# Mutations in a minibinder against a YlbF family regulator

The starting design is a helical minibinder of 94 residues, aimed at a YlbF family regulator from an Oscillospiraceae bacterium.

Target: MVVDWRNYIGGNKMRNTIIEKAQELGSLIAESPEKERLVNAGDAMNNDEEATTLLRTYNENRKTATENLRGKEPTKEELEEYRNYVQAEFNKIAGNKLIAEYIEASKEFDLLVNQVNAVLSYFITGEEQASAEGGCSGNCSSCSSCH

Starting binder: SDDRDELLALFADLQELIELLERAKRRRDDDDDIRDLLRRIRIAFNRLIDAYARYEDRHEGDGRRGVDDLALQIRFSRVELEAADVLRYYDYDN

Folding the sequences together gives this model.
């Protein structure tokens, strides 16, 4: 096909193709069931009075807890106190069904994005993420015993 | 907005550092490399805490733009809690 030859000579065809494929990938991610679940869960949560009240209260409590950490290197004890307090407050809001659905949808979407990034990273760097466990195997006793 | 983009970038940086630490621990990288990653995580965590507080202070009169993005609060909380938990490892092992 003469058309392909002219496109190849008349510009940076490979760069344009790469960008075009990246846009197609982005569109597929934006249209994915994982993204749809995330958007729907977010909309439901944001339109629910109980869920939004819980989130606002949580954020105020988290903000207050961070004031003890600002402007300095937190000590181990300060980090533990912060972590334990905020985790307990987060667990309270995670009991709400709409917030729980958003958390799960977010995890599933993050998983998709991480898999896409792993594929891209493999081709860009030549480093195999899956085979990082392959020598000893992440499933062998040395990985499970990462002690 | 510029402030929101800064927060998103700081959360992404912190999340990436935590993943690098988890990989380094699985590979049993040298203790100095692990300690360096922990230092970088601590710095990134402190930057995030300060930036988030500044963002909330600047938008307090504006009301709800940053903090009323409730979905983003959940994502930020997950990253913040993970960072605090990771930094606890450093303090316990030393």
């Amino acid at each position: 096909m003469v058309v392909d030859w002219r496109n190849y000579i008349g510009g940076n065809k490979m760069r344009n193709t790469i960008i075009e494929k990246a846009q197609e990938l982005g569109s597929l991610i934006a249209e994915s069931p994982e993204k749809e679940r995330l958007v729907n869960a977010g909309d439901a949560m944001n339109n629910d009075e109980e869920a939004t009240t819980l989130l606002r209260t949580y954020n105020e409590n988290r903000k207050t807890a961070t004031e003890n950490l600002r402007g300095k290197e937190p000590t181990k004890e300060e980090l533990e106190e912060y972590r334990n307090y905020v985790q307990a407050e987060f667990n309270k809001i995670a009991g709400n069904k709409l917030i729980a659905e958003y958390i799960e949808a977010s995890k599933e979407f993050d998983l998709l994005v991480n898999q896409v990034n792993a594929v891209l990273s493999y081709f860009i760097t030549g480093e195999e993420q899956a085979s990082a466990e392959g020598g000893c195997s992440g499933n062998c006793s040395s990985c499970s015993s990462c002690h | 907005s510029d402030d929101r983009d800064e927060l998103l970038a700081l959360f992404a940086d912190l999340q990436e550092l935590i993943e690098l630490l988890e990989r380094a621990k699985r590979r049993r990288d040298d203790d100095d490399d692990i300690r360096d990653l922990l230092r970088r995580i601590r710095i990134a965590f402190n930057r995030l805490i300060d930036a988030y507080a500044r963002y909330e202070d600047r938008h307090e009169g504006d009301g709800r733009r940053g903090v009323d993005d409730l979905a983003l609060q959940i994502r930020f909380s997950r990253v913040e809690l993970e960072a605090a938990d990771v930094l606890r490892y450093y303090d316990y092992d030393n």

Binder helix 3 lies along the target's helices, meeting nonpolar side chains such as Leu55 and Phe90 and charged ones such as Arg62 and Arg83. Helix 2 sits alongside, near target Thr66 and Arg70. All structures and effects described here are computed, and none is measured. Each variant is compared with the baseline, the best design up to that point.

## p.Leu87Ile and p.Asp91Glu

Binder Leu87 rests on target Leu79, and binder Asp91 grazes target Lys76. The variant is predicted to be about level with the baseline. The binder shifts and Glu91 finds no steady partner, but Ile87 keeps the Leu79 contact, as suits a similar aliphatic side chain.

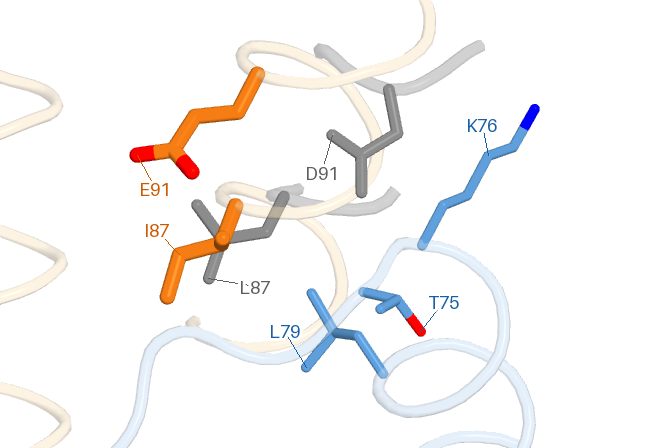
p.Leu87Ile and p.Asp91Glu near target Lys76 and Leu79, with old side chains gray, new ones orange and target residues blue. Throughout, dashed lines are the polar contacts of just the one model drawn; a bond that most other predictions lack is treated as absent in the text.

## p.Arg65Tyr

Binder Arg65, in a loop, has no steady target contact. Tyrosine here would be expected to leave binding essentially unchanged. The ring only brushes target Arg56 and Asn59, perhaps too lightly to matter.

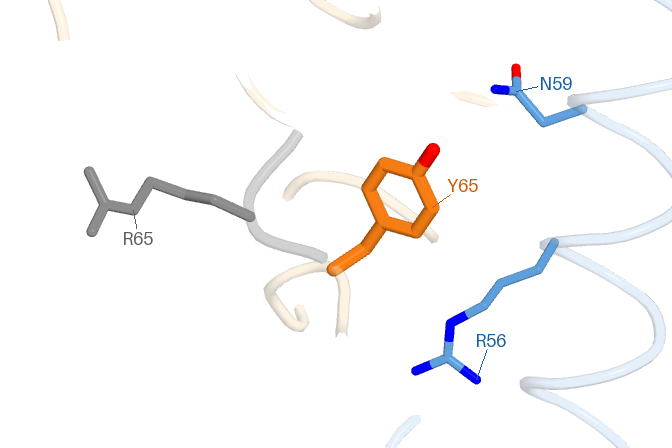
p.Arg65Tyr near target Arg56 and Asn59, with the old binder overlaid on the new pose.

## p.Ile74Trp, p.Arg78Lys and p.Tyr92Gln

Binder Ile74 nestles among target Met45, Leu55, Phe90 and Tyr102. Binder Arg78 bonds to target Ser106 and Asp110, while binder Tyr92 has no steady partner. Once these mutations are introduced, predicted binding weakens. No reliable placement emerges. Tryptophan may overfill the hydrophobic site, though lysine could also compromise the polar bonds.

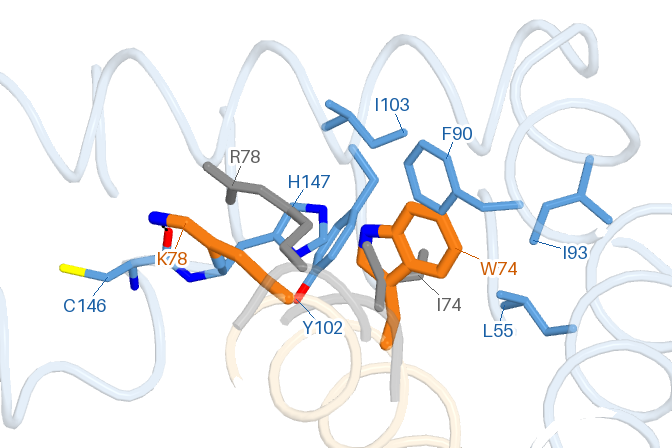
p.Ile74Trp and p.Arg78Lys near target Leu55, Phe90 and Tyr102.

## p.Asp50His and p.Gln73Glu

Binder Asp50 skims target Arg70 and Gly71, and binder Gln73 lies against target Asn59. The variant performs worse than the baseline in prediction. His50 meets Arg70 and Glu73 stays on Asn59, but the binder moves and its Arg75 loses a salt bridge to target Asp110. Partly burying a new charge at 73 may be costly.

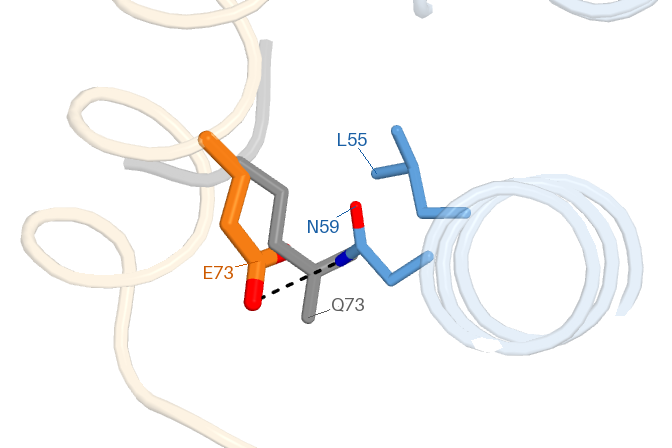
p.Gln73Glu near target Leu55 and Asn59.

## p.Arg26Lys, p.Ala71Thr and p.Leu87Tyr

Binder Arg26 is off the interface, while binder Ala71 and Leu87 touch target Tyr102 and Leu79, respectively. The combination is a large predicted loss, and the complex cannot be modelled reliably. Both interface residues grow and gain a hydroxyl, so either could crowd its nonpolar contact.

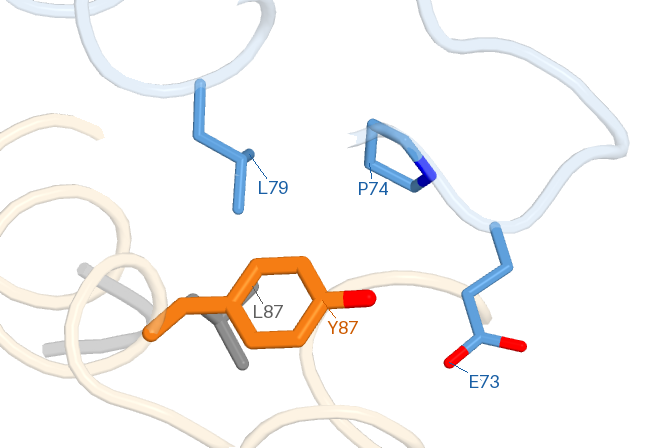
p.Leu87Tyr near target Glu73, Pro74 and Leu79.

## p.Leu70Phe, p.Ala71Gly and p.Leu81His

Binder Leu70 contacts target Thr52, Leu55 and Arg56, and binder Ala71 meets target Tyr102. Binder Leu81 lies among target Arg83, Val86, Gln87 and Phe90. This variant is predicted to bind more loosely than the baseline. Phe70 reaches Met45 on the target, but Gly71 nearly leaves Tyr102, and His81 gives up Val86 and Phe90 while hydrogen-bonding to Gln87. Binder Ile74 also loses target Met45 and Phe90, so poorer hydrophobic packing is a plausible cause.

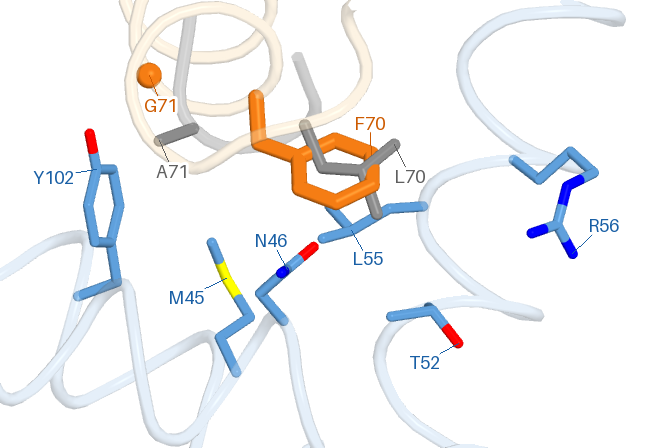
p.Leu70Phe and p.Ala71Gly near target Met45, Leu55 and Tyr102.

## p.Glu56Lys, p.Val67Thr and p.Gln73Asp

Binder Glu56 hydrogen-bonds to target Asn59 and lies against target Lys63. Binder Gln73 also touches Asn59, and binder Val67 has no steady partner. These mutations would be expected to compromise binding. Thr67 reaches target Asn46 and Asp73 bonds to Asn59, but Lys56 keeps only a faint Asn59 contact. A positive charge near Lys63 may be unfavorable, as may another acid at 73.

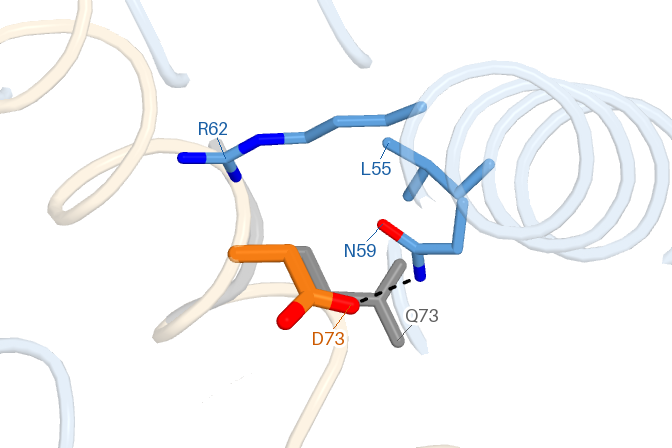
p.Gln73Asp near target Leu55, Asn59 and Arg62.

## p.Arg65Tyr, p.Ser77Gly and p.Tyr92Phe

Binder Ser77 hydrogen-bonds to target Tyr58 and touches target Phe90, while binder Arg65 and Tyr92 lack steady partners. With these mutations, predicted binding tightens, and all three enter the baseline. The new residues make little or no contact, but the binder resettles, its Arg78 meeting target Phe90 and its Arg88 meeting target Leu79. Since p.Arg65Tyr alone appears neutral, room freed by glycine is a possible explanation, though it is not isolated.

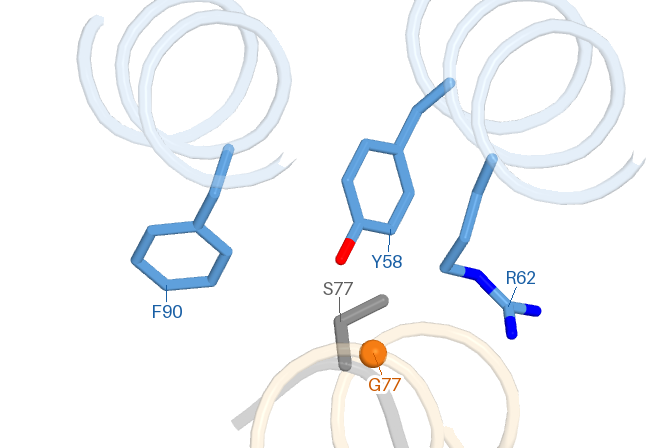
p.Ser77Gly near target Tyr58, Arg62 and Phe90.

## p.Glu80Arg

Binder Glu80 forms a salt bridge with target Arg62 and a hydrogen bond with target Tyr82. The variant is predicted to perform far worse than the baseline, with no dependable placement. Arginine probably repels Arg62, and it cannot accept hydrogen bonds as a carboxylate does.

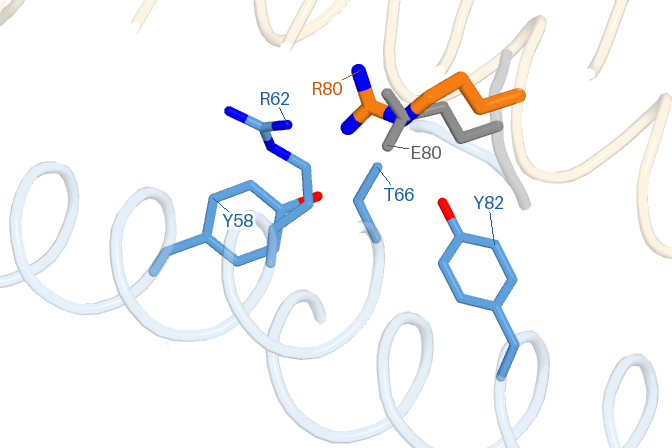
p.Glu80Arg near target Tyr58, Arg62, Thr66 and Tyr82.

## p.Phe45Trp and p.Asp85Lys

Binder Phe45 rests on target Leu69 and Tyr82, and binder Asp85 pairs with target Arg83. Together the mutations are a large loss for predicted binding, and the binder's position becomes uncertain. Lysine may turn attraction to Arg83 into repulsion, and tryptophan may be too bulky.

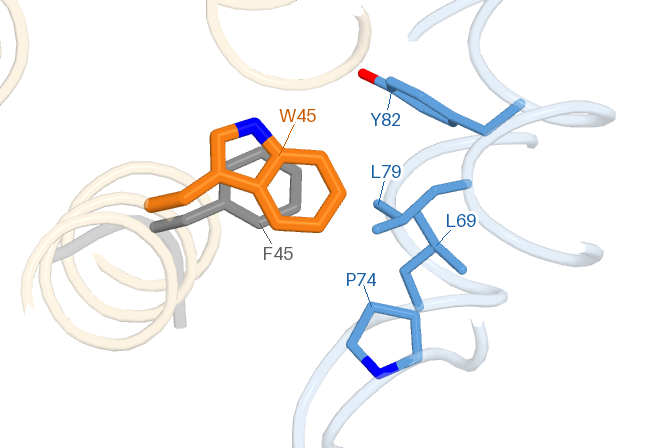
p.Phe45Trp near target Leu69, Leu79 and Tyr82.

## p.Val67Pro and p.Arg88Leu

Binder Val67, at the start of helix 3, has no steady contact. Binder Arg88 lies against target Leu79, Glu80 and Arg83, close to that arginine's like charge. The variant is predicted to be tighter than the baseline, and both mutations are kept. Leu88 retains the packing without the charge, Pro67 touches target Asn46, and binder Phe92 reaches target Lys76. Relieved repulsion may help, as may proline's suitability for a helix's first turn.

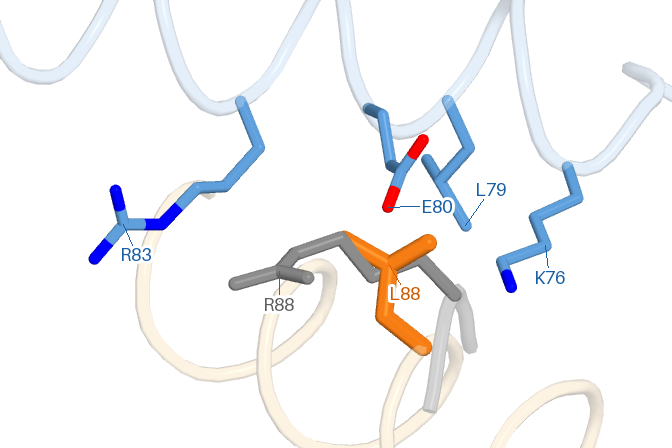
p.Arg88Leu near target Lys76, Leu79, Glu80 and Arg83.

## p.Glu60Pro, p.Phe76His and p.Ala84Pro

Binder Glu60 pairs with target Lys63, binder Phe76 grazes target Arg62, and binder Ala84 fits against target Tyr82 and Arg83. These mutations would be expected to impair binding severely. No credible arrangement is found. Proline at 84 may disrupt helix 3 by removing a backbone hydrogen bond, and the Lys63 partner is also gone.

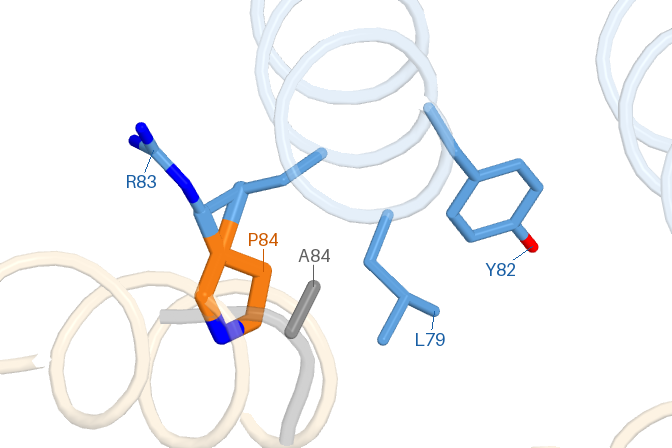
p.Ala84Pro near target Leu79, Tyr82 and Arg83.

## p.Pro67Val, p.Gly77Ala and p.Glu80Asp

Binder Pro67 touches target Asn46, binder Gly77 skims target Tyr58 and Arg62, and binder Glu80 bonds to target Arg62 and Tyr82. Once all three change, predicted binding is far weaker. Val67 and Asp80 keep those partners and Ala77 presses on target Tyr58 and Phe90, so the contacts do not readily explain the drop. Binder Arg78 does leave Phe90, suggesting that an added methyl at 77 or a shorter acid at 80 alters the seating.

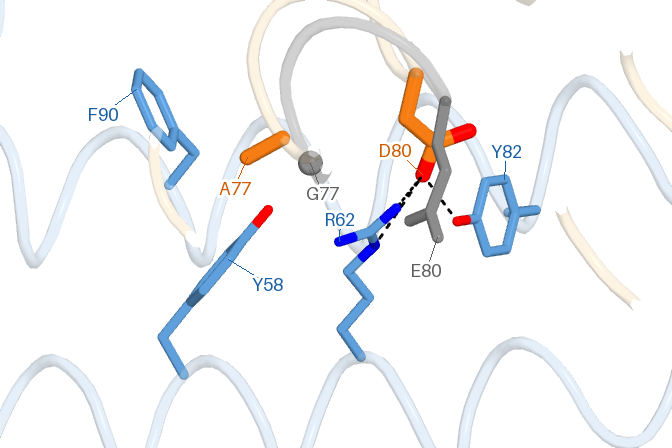
p.Glu80Asp and p.Gly77Ala near target Tyr58, Arg62, Tyr82 and Phe90.

## p.Gln73Ile

Binder Gln73 touches target Asn59 and now hydrogen-bonds to target Arg62. The variant outperforms the baseline in prediction and replaces it. Ile73 lies against target Tyr58 as well as Asn59, and binder Glu80 trades its Arg62 salt bridge for a hydrogen bond to Tyr58. Nonpolar packing on the ring probably suits this site, consistent with the weaker predictions for both variants with an acid here.

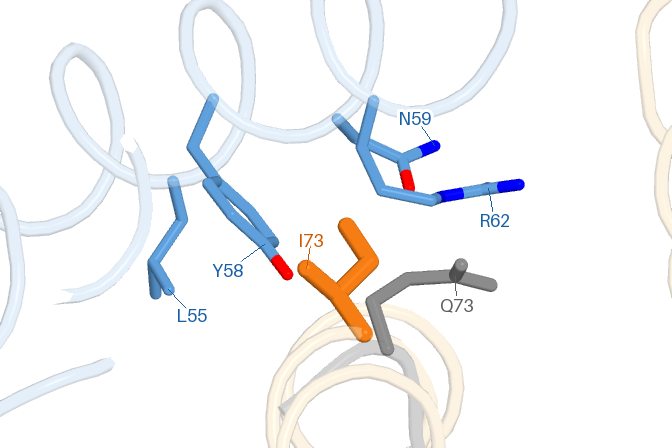
p.Gln73Ile near target Leu55, Tyr58, Asn59 and Arg62.

## p.Arg4Ala, p.Glu19Arg and p.Glu56Asp

Binder Arg4 and Glu19, in helix 1, have no steady partners. Binder Glu56 engages target Asn59, Arg62 and Lys63. The set is a predicted loss for binding. Ala4 and Arg19 stay clear of the target, and Asp56 keeps only Lys63, probably being too short for the other bonds.

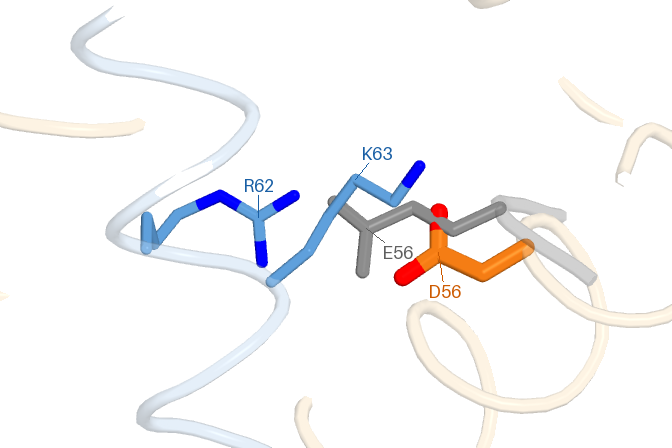
p.Glu56Asp near target Arg62 and Lys63, with the old binder overlaid on the new pose.

## p.Asp2Pro and p.Glu19Arg

Neither binder Asp2 nor Glu19 contacts the target steadily. The variant is predicted to be practically indistinguishable from the baseline. Pro2 stays free and Arg19 just brushes target Asn114. This tolerance of Arg19 points further toward Asp56 as the previous variant's liability.

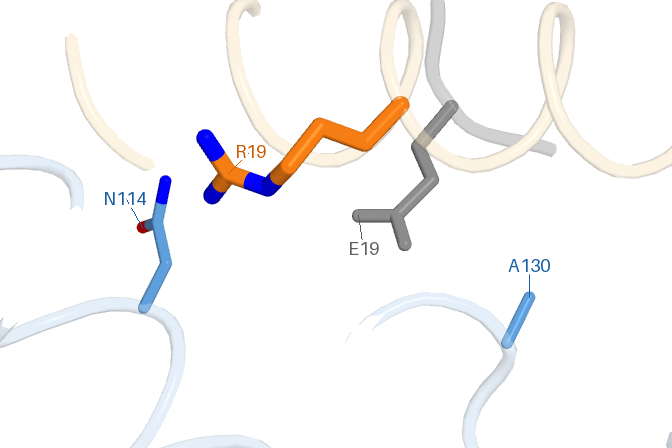
p.Glu19Arg near target Asn114 and Ala130.

## p.Gln15Ala and p.Glu22Ser

Binder Gln15 and Glu22 also sit in helix 1 without steady partners. These mutations would be expected to leave binding much as it is. Neither new residue engages the target, which likely explains the indifference.

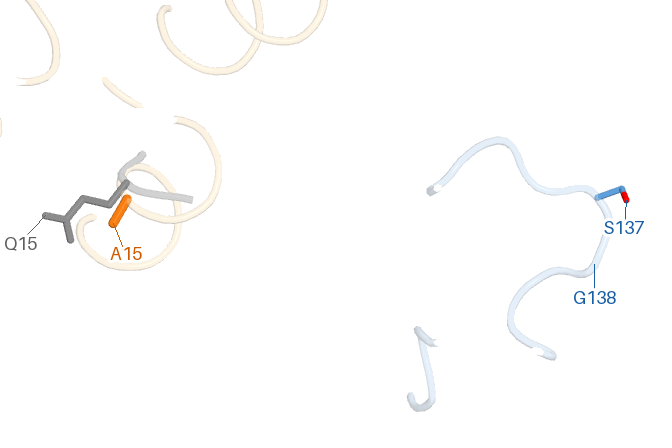
p.Gln15Ala near target Ser137 and Gly138.

## p.Gln15Lys, p.Asp62Arg and p.Leu70Phe

Binder Gln15 and Asp62 are off the interface, while binder Leu70 touches target Asn46, Thr52 and Leu55. With these mutations, predicted binding is neither clearly tighter nor weaker. Lys15 and Arg62 of the binder remain unpaired, and Phe70 exchanges Asn46 for target Arg56. The site seems to accept either hydrophobic residue, so the earlier loss with Phe70 may owe more to Gly71 or His81.

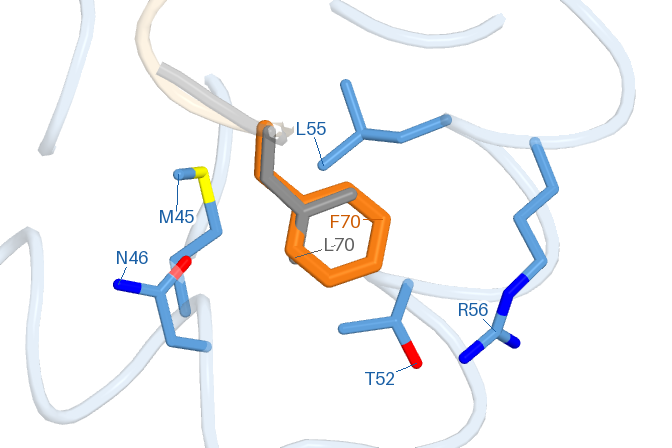
p.Leu70Phe near target Asn46, Thr52, Leu55 and Arg56.

## The final design

The best design carries p.Arg65Tyr, p.Val67Pro, p.Gln73Ile, p.Ser77Gly, p.Arg88Leu and p.Tyr92Phe. It is predicted to bind far better than the start, with a confidently modelled interface.

Final binder: SDDRDELLALFADLQELIELLERAKRRRDDDDDIRDLLRRIRIAFNRLIDAYARYEDRHEGDGRYGPDDLALIIRFGRVELEAADVLLYYDFDN

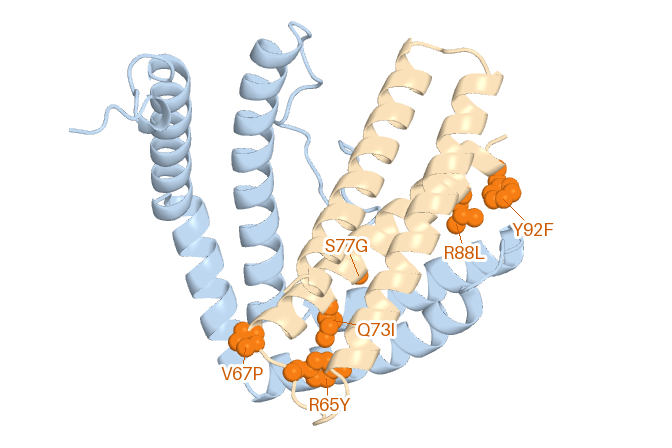
The final complex, with the target pale blue, the binder pale orange and side chains that differ from the start as orange spheres.

## What the predictions favor

The predictions favor a nonpolar face on binder helix 3: Leu70 and Ile74 around target Leu55, Ile73 on target Tyr58, Leu81 on target Val86 and Phe90, and Leu88 on target Leu79. Binder positions 77 and 84 appear to need little bulk, with glycine and alanine retained.

Acidic binder residues complement the target's basic ones. Glu80 sits against target Arg62 and hydrogen-bonds to target Tyr58, Thr66 and Tyr82. Glu56 pairs with target Arg62, and Asp85 with target Arg83. The tested helix 1 positions seem to matter little.

The clearest thing to avoid is arginine at binder position 80. Other warnings come from combined mutations and are less certain: lysine at 56 or 85, shortened acids at 56 or 80, acids at 73, large rings at 45, 74 or 87, a polar residue at 81, and proline in the middle of helix 3.